# Swapping residues in a nanobody against a putative pentatricopeptide

The target is a putative pentatricopeptide from Pentapetalae, possibly a single domain of it.

Target sequence: MCKEANFSGVETIFSEMSETGFIPDKYVYTSWIAGLCRQGNLVEAFRLKNKMVKEGISPDLFTYSSLIFGLASKGLMVEAQQVFDDMLKRGITPDRHVFGILIRGYYDEGNDVAILGLHDEMRKRGLVITGGKGDGEH

Starting nanobody, numbered sequentially along the chain: QVKLEESGGGLVQAGGSLRLSCAASGRASQMYAMGWFRQTPGKERELVAAITSRGNTTHYADSVKGRFTISRDNAKSTVYLQMNSLKPEDTAVYYCAAFYVLPFYQYWGPGTQVTVSS

Modelled complex:
């Protein structure tokens, strides 16, 4: 009963690209993953990320940020944190944008402990904006 | 703009107590949280304790749990750090900090020295 025609359009498109000799590169994977995350289609987003890794293409900060955004947008903060931790273990340096995604998600669920921890981590990385008054500059 | 000023530091014997105060002026009512950091020479500042404005949620470094208590007087925009059972390892400059998580601003006080002698 269920065949390729019943799979998501993503699998069909990749099959057609493969049959014509097109090989998806990092840009194709990252753009598609980002779009799926914005649409809330996390099942397919992680499926593409796994396929990307299987093909020897390493996810970068943009890919991790997209996945973290998709998870945080659905309130899946345990999972978002796990993806963030994996990003760090792979040596990918977070920016202010990815911290902002996590902090907004934790703010929406009222998790002040997580927010305080993330703020401290941002401070250690030089990502916090200092007001300049009364800091330890003297 | 937020101005922070610490007081209550000084010299104390091991096992003793001190109470640090941090008065916030300016737009202090808009802060998400206030807290205390400490720094010894040659090391990075480390979080000691923090308290949020909204829920009075507190957080402590493991090294000070059970010995230090952070509290807040919202009417005076003042945060306190009660430090009991002090150890020589607690010797540091203690900085008051205030921060807004949206946007990501942080302000520091000038710091107050705490010295614990054996």
């Amino acid at each position: 009963m269920c065949k390729e025609a019943n799979f998501s359009g993503v699998e069909t498109i990749f099959s057609e690209m493969s049959e014509t000799g097109f090989i998806p590169d990092k840009y194709v994977y990252t753009s598609w993953i980002a779009g799926l995350c914005r649409q809330g289609n996390l099942v397919e987003a992680f499926r593409l990320k796994n396929k990307m890794v299987k093909e020897g293409i390493s996810p970068d900060l943009f890919t991790y940020s997209s996945l973290i955004f998709g998870l945080a947008s659905k309130g899946l903060m345990v999972e978002a944190q796990q993806v963030f931790d994996d990003m760090l273990k792979r040596g990918i340096t977070p920016d202010r944008h990815v911290f902002g995604i996590l902090i907004r998600g934790y703010y929406d669920e009222g998790n002040d402990v997580a927010i305080l921890g993330l703020h401290d981590e941002m401070r250690k990385r030089g990502l916090v904006i200092t007001g300049g008054k009364g800091d330890g500059e003297h | 703009q937020v101005k922070l000023e610490e007081s209550g530091g000084g010299l104390v014997q091991a096992g003793g107590s001190l109470r640090l105060s941090c008065a916030a002026s300016g737009r202090a009512s808009q802060m998400y949280a206030m807290g205390w950091f400490r720094q010894t020479p040659g090391k990075e500042r480390e979080l000691v304790a923090a308290i949020t404005s909204r829920g009075n949620t507190t957080h402590y470094a493991d090294s000070v749990k059970g010995r230090f208590t952070i509290s807040r007087d919202n009417a005076k925009s003042t945060v306190y750090l009660q430090m009991n059972s002090l150890k020589p390892e607690d010797t540091a400059v203690y900085y008051c900090a205030a921060f807004y998580v949206l946007p990501f601003y942080q302000y520091w006080g000038p710091g107050t020295q705490v010295t614990v002698s054996s």

All structures and binding effects described here are computed predictions, not laboratory measurements.

## Thr57Asp/Gln106Asn

The binder's Thr57, in CDR2, hydrogen-bonds to target Asp112, while Gln106, in CDR3, pairs its backbone with target Ile129 and Gly131. What follows from making them aspartate and asparagine?

The candidate is predicted to bind worse, and the parent sequence stays. No reliable pose emerges. Repulsion between Asp57 and target Asp112 is a plausible cause.

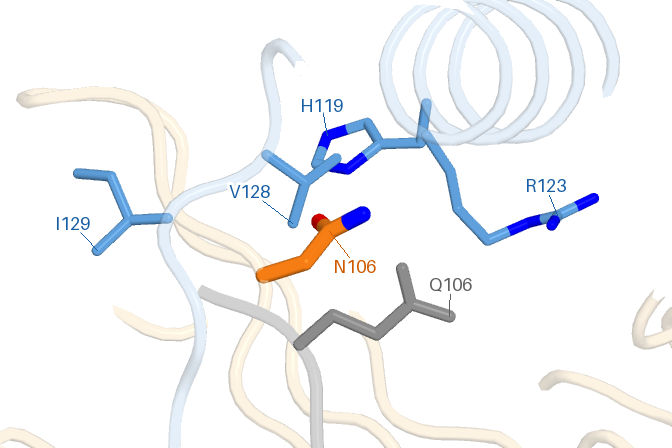
Gln106Asn near target His119, Val128 and Ile129, with the old side chain gray, the new one orange and target residues blue. Throughout, dashed lines are the polar contacts of just the one model drawn; some don't hold up in repeat predictions, and the text doesn't count them.

## Phe99Tyr/Tyr100Gly

In CDR3, Phe99 rests against target Leu116 and His119, and Tyr100 only grazes His119. How does adding a hydroxyl to the first and removing the second's side chain affect binding?

Predicted binding is essentially unchanged, and neither swap is kept. Tyr99 makes the same contacts, Gly100 still grazes His119, and binder Tyr107 reaches target Gly132. The Tyr100 ring apparently contributes little here.

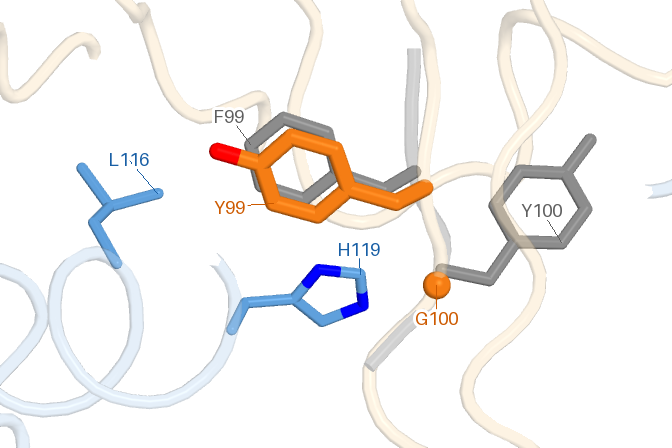
Phe99Tyr/Tyr100Gly beside target Leu116 and His119.

## Phe104Gly/Tyr107Lys

CDR3's Phe104 touches target Arg96, Gly100, Ile103 and Met122 and bonds through its backbone to Ile129; binder Tyr107 lies on target Gly131. What happens when both rings go?

The score is about level, so the parent sequence stands. Gly104 keeps only the backbone bond, and Lys107 forms a salt bridge with target Asp135. Binder Tyr100 and Pro103 gain contacts, while Thr57 and Gln106 lose some. The additions may offset the losses.

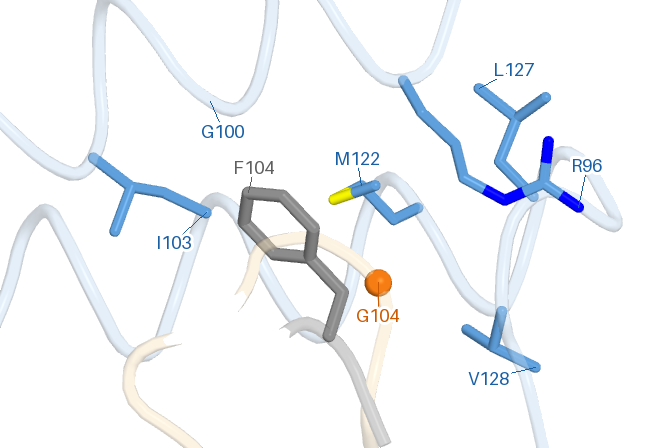
Phe104Gly with target Arg96, Gly100, Ile103 and Met122.

## Phe104Leu/Tyr105Val

Binder Phe104 sits between the target's helices and strand, and its neighbor Tyr105 leans on target Ile129. How do smaller aliphatic residues compare?

They bring a predicted loss, with no dependable pose, and are dropped. Since glycine was tolerated at 104, lost bulk there is a weak explanation; Val105 may be responsible, but it is not tested alone.

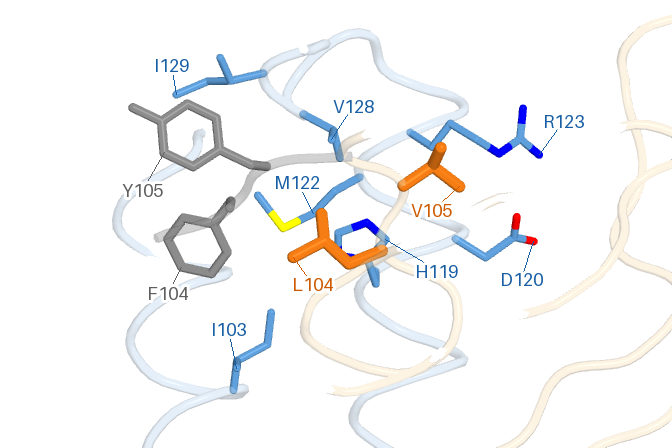
Phe104Leu/Tyr105Val laid onto the parent's pose, near target Ile103, Met122 and Ile129.

## Pro103Leu/Gln106Asn

CDR3's Pro103 has no lasting target contact, and Gln106 holds target Ile129 and Gly131 through its backbone. What comes of replacing the proline and shortening the amide side chain?

The result is a large predicted gain, and this candidate becomes the parent sequence. Asn106 keeps the backbone pairing, hydrogen-bonds to target His119 and touches Val128. Leu103 makes no steady contact. Binder Tyr32, Leu47 and Val101 newly meet target Leu116, Asp120 and His119 respectively, while Phe104 leaves Ile103.

The shorter amide seems well placed to link the target's strand and helix, and losing proline may let the loop settle. Neither swap earns sole credit: Asn106 also appeared in the inferior candidate with Asp57.

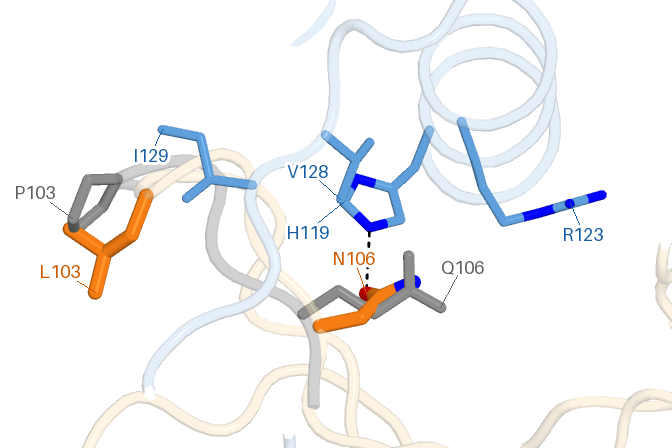
Pro103Leu/Gln106Asn with target His119, Arg123, Val128 and Ile129.

## Tyr100Gly/Phe104Met

Binder Tyr100 still only brushes target His119, and Phe104 now contacts target Arg96, Gly100 and Met122. How do glycine and methionine fare?

The candidate is far inferior by the score, lacks a reliable pose and is discarded. The contacts do not explain this, though glycine could loosen the altered loop.

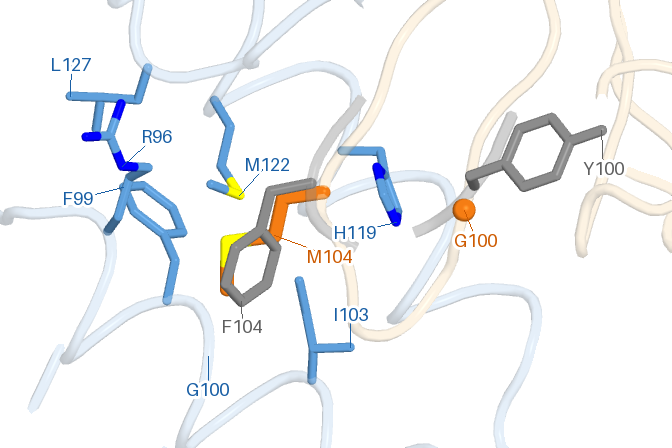
Tyr100Gly/Phe104Met among target Arg96, His119 and Met122.

## Phe104Met/Tyr105Glu

Binder Phe104 lies against target Arg96, Gly100 and Met122, and Tyr105 covers target Ile129 and Gly131. What if methionine is paired with glutamate?

This pair is predicted to bind better and is carried forward. Met104 retains Arg96, Met122 and the backbone bond to Ile129, while Glu105 still touches Ile129. Binder Arg54 gains a salt bridge with target Asp112, and framework Trp108 pairs its backbone with target Gly131 and Lys133.

The more flexible side chains may let this backbone pairing extend. Met104 is evidently acceptable, which casts suspicion on Gly100 in the previous candidate.

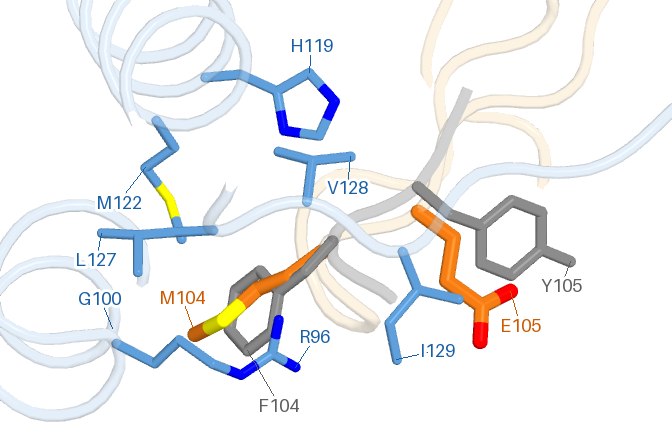
Phe104Met/Tyr105Glu with target Arg96, Met122 and Ile129.

## Tyr32Arg/Phe99Tyr

CDR1's Tyr32 nestles against target Tyr107, Ile115 and Leu116 and hydrogen-bonds to Asp112; binder Phe99 touches target His119. What do arginine and tyrosine do here?

They produce a large predicted loss, with no trustworthy pose, and neither is retained. Arginine could pair with Asp112, but probably replaces the ring poorly on this largely hydrophobic patch.

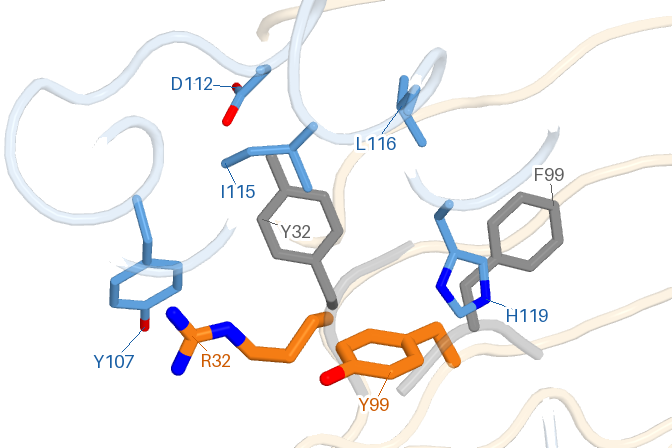
Tyr32Arg/Phe99Tyr laid onto the parent's pose, by target Tyr107, Asp112, Leu116 and His119.

## Tyr32Arg/Thr52Asn

Like binder Tyr32, CDR2's Thr52 hydrogen-bonds to target Asp112 and touches Leu116. What is the effect of changing both?

Binding is predicted to be far worse, and the parent sequence remains. The candidate finds no convincing pose. Both new side chains can donate hydrogen bonds, so reach and shape may matter more than polarity alone.

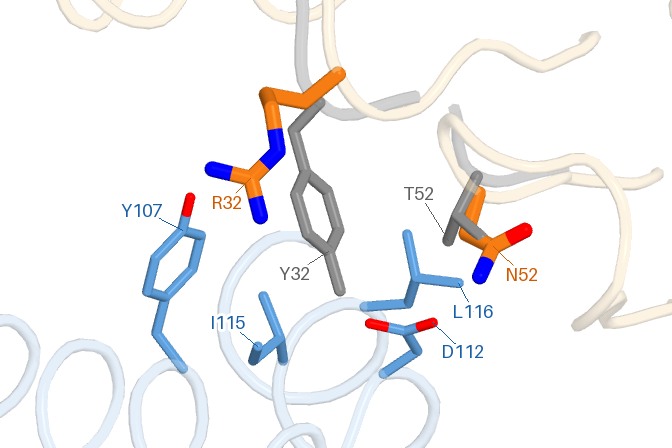
Tyr32Arg/Thr52Asn laid onto the parent's pose, by target Asp112, Ile115 and Leu116.

## Thr52Asn/Phe99Tyr

Binder Thr52 contacts target Asp112 and Leu116, and Phe99 contacts His119. How do these swaps perform with Tyr32 intact?

By the score they are far inferior, again without a settled pose, and are rejected. Tyr99 was tolerated in an earlier background, so Asn52, which lacks threonine's methyl group, is the likelier cause, though this is unproven.

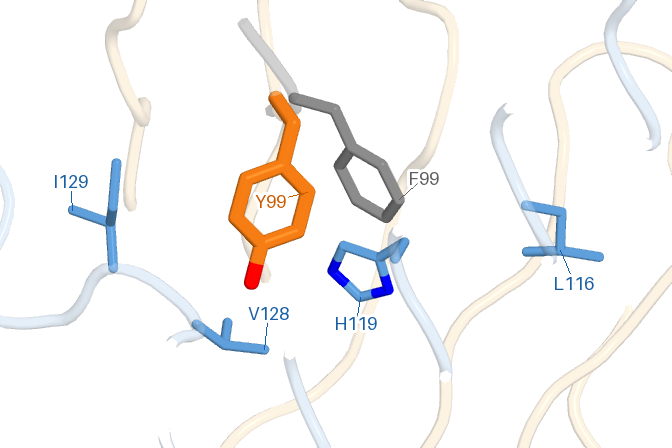
Phe99Tyr near target Leu116 and His119.

## Tyr32Trp/Ala50Arg

Binder Tyr32 offers target Asp112 a hydroxyl, and CDR2's small Ala50 touches target Leu116. What does enlarging both do?

It gives a predicted loss, so the parent sequence holds. Trp32 keeps the packing but not the hydrogen bond. Arg50 forms a salt bridge with target Asp120 and hydrogen-bonds to His119 and the Leu116 backbone. Binder Val101 shifts from His119 to target Ile103 and Tyr107, and Leu103 bonds to Arg96, but framework Arg45 and Leu47 lose contacts with Arg123 and Asp120. The new interactions seem not to repay those displaced.

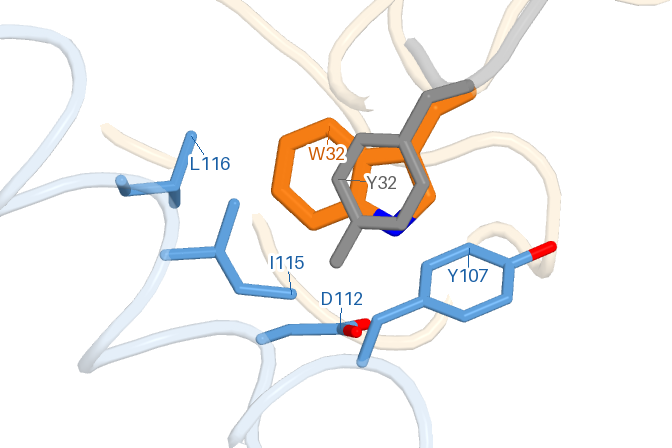
Tyr32Trp against target Tyr107, Asp112, Ile115 and Leu116.

## Val101Pro/Tyr107Phe

In CDR3, Val101 sits on target Ile115 and His119, and Tyr107 on target Gly131. How does the design respond to a proline and the removal of a hydroxyl?

It is predicted to bind worse, and both swaps are set aside. The new residues keep those contacts, and binder Leu102 reaches target Arg104. However, binder Trp108 loses its backbone bonds to Gly131 and Lys133, and Pro110 leaves Lys133. The shortened pairing is a likely reason.

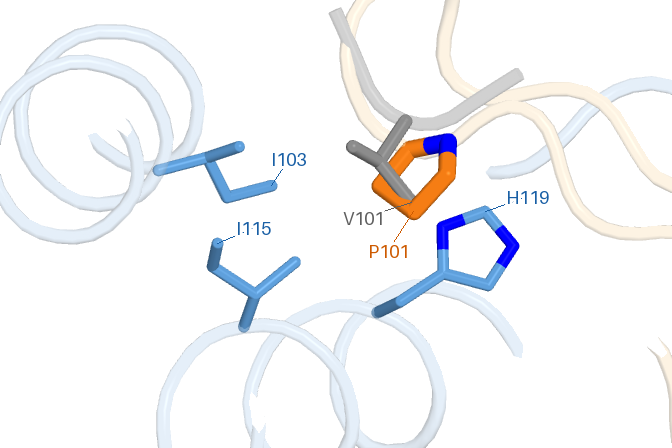
Val101Pro beside target Ile103, Ile115 and His119.

## Arg54Tyr/Met104Trp

CDR2's Arg54 forms a salt bridge with target Asp112 and contacts target Tyr107, including its backbone. Binder Met104 touches Arg96 and Met122. What happens with aromatics at both positions?

A large predicted loss follows, with no reliable pose, leaving the parent sequence in place. Tyrosine cannot make the salt bridge, and tryptophan may be too bulky.

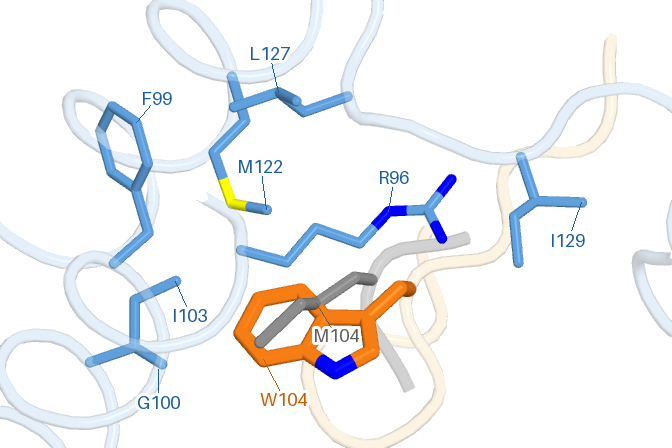
Met104Trp among target Arg96, Ile103, Met122 and Ile129.

## Val101Thr/Tyr107Asn

Binder Val101 meets target Ile115 and His119, while binder Tyr107 covers target Gly131. How do small polar replacements compare?

The candidate is far inferior by the score and is not adopted. No pose is dependable. Threonine matches valine's shape, but its hydroxyl may suit Ile115 poorly. Asn107 could contribute too, although lysine was tolerated there earlier.

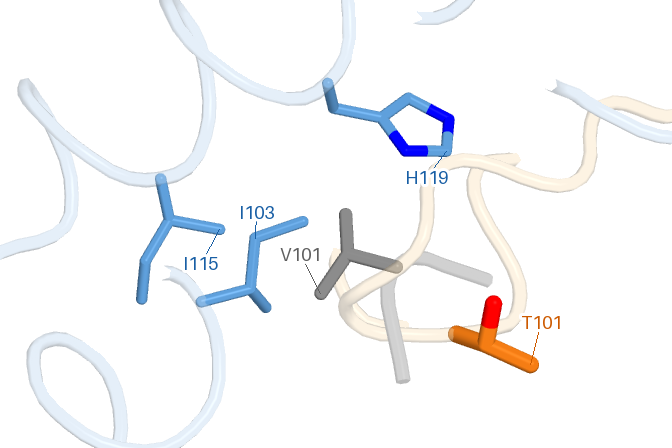
Val101Thr laid onto the parent's pose, near target Ile103, Ile115 and His119.

## Tyr32Arg/Met104Trp

Binder Tyr32 lies beside target Asp112 and Leu116, and Met104 beside Arg96 and Met122. What does this combination yield?

It is predicted to bind far worse, has no credible pose and is discarded. Every candidate carrying Arg32 or Trp104 has fared this way, suggesting that both fit poorly, though neither appears alone.

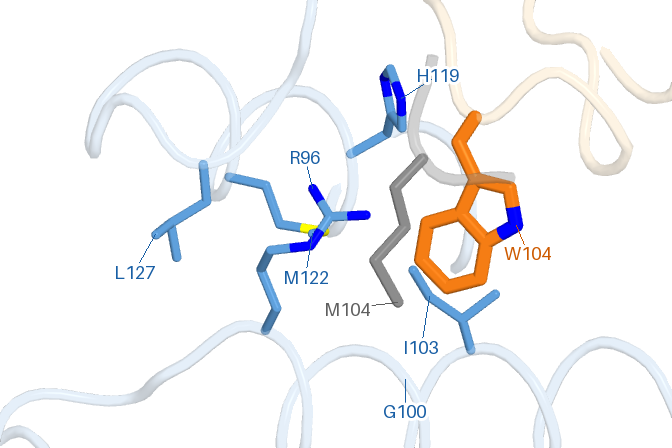
Met104Trp near target Arg96, Ile103 and Met122.

## Thr52Ser/Asn106Phe

Binder Thr52 bonds to target Asp112 and touches Leu116; Asn106 bonds to His119 while pairing with the target's strand. What comes of trimming one and making the other aromatic?

The predicted loss is large, no stable pose appears, and the parent sequence stays. Serine keeps the hydroxyl but gives up a methyl group. Phenylalanine cannot reproduce the amide's hydrogen bond and may crowd the strand.

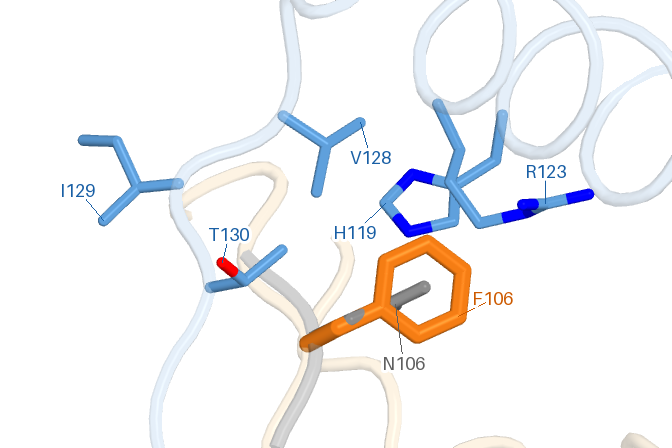
Asn106Phe laid onto the parent's pose, by target His119, Val128 and Ile129.

## Val101Glu/Met104Asp

Binder Val101 contacts target Ile115 and His119, and Met104 lies between Met122 and the positively charged Arg96. How do acidic side chains fare?

They are far inferior by the score and are not kept. Asp104 forms a salt bridge with Arg96 and still contacts Ile129, but Glu101 has no steady partner and the pose shifts. Binder Tyr32, Thr57 and Glu105 each lose interactions. The salt bridge apparently cannot make up for the lost hydrophobic packing.

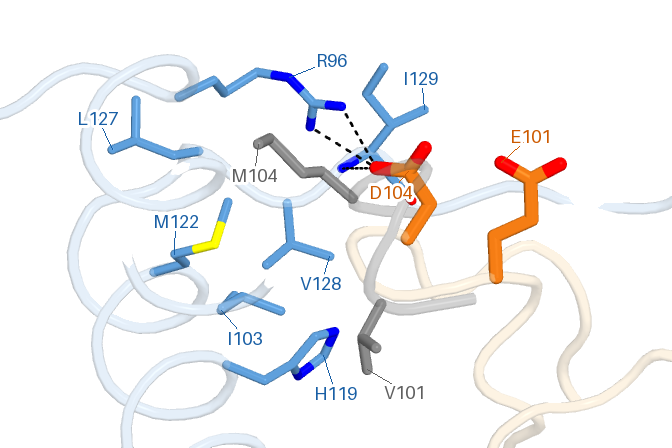
Val101Glu/Met104Asp with target Arg96, His119, Met122 and Ile129.

## Phe99Gly/Leu103Ile

Binder Phe99 rests on target His119, while Leu103 just brushes target Arg96. What follows from deleting the ring and moving the leucine's branch point?

The candidate is predicted to bind far worse, without a reliable pose, and is dropped. Glycine probably removes both packing and support for CDR3, although Ile103 may also alter the loop.

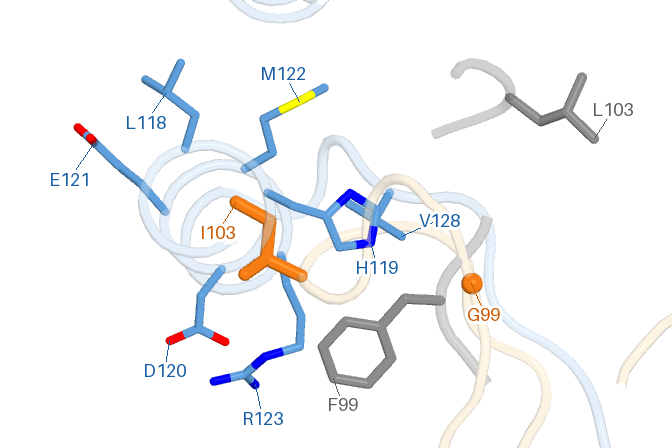
Phe99Gly/Leu103Ile laid onto the parent's pose, near target His119, Met122 and Arg123.

## What the target asks of a binder

The best design carries Pro103Leu/Phe104Met/Tyr105Glu/Gln106Asn. It is predicted to bind far better than the starting nanobody, with moderate confidence in the modelled interface.

Final sequence: QVKLEESGGGLVQAGGSLRLSCAASGRASQMYAMGWFRQTPGKERELVAAITSRGNTTHYADSVKGRFTISRDNAKSTVYLQMNSLKPEDTAVYYCAAFYVLLMENYWGPGTQVTVSS

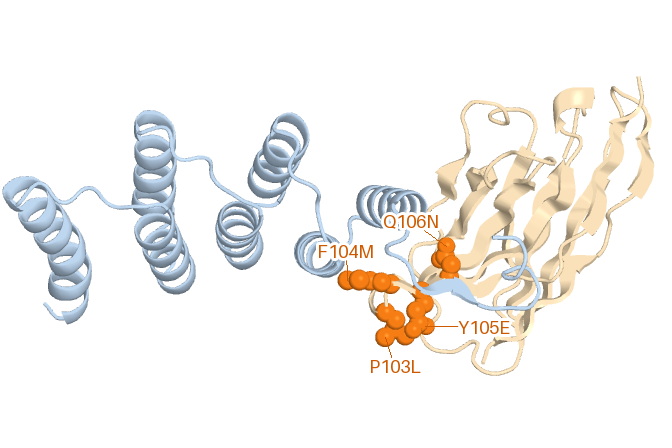
The final complex, with the target pale blue, the binder pale orange and the changed side chains as orange spheres.

The predictions favor a binder that grips both the target's helical face and its adjoining strand. Target Asp112 is best served by binder Tyr32, Thr52 and Thr57 as hydrogen-bond donors, with Arg54 supplying positive charge. Target Ile115, Leu116 and His119 suit the ring of Tyr32, a small Ala50, an aromatic at 99 and a nonpolar Val101.

Along target Ile129 to Gly134, the predictions favor extended backbone pairing from binder positions 104, 106, 108 and 109. The preferred loop has leucine at 103, flexible methionine at 104, glutamate at 105 and a short amide at 106 that reaches His119, though these are supported only in pairs.

On the same paired evidence, the predictions argue against acid beside target Asp112, arginine at binder position 32, replacing Thr52, polar residues at 101, glycine at 99, and oversized side chains at 50, 104 or 106. New salt bridges bring no predicted gain when they come at the cost of existing packing or backbone bonds.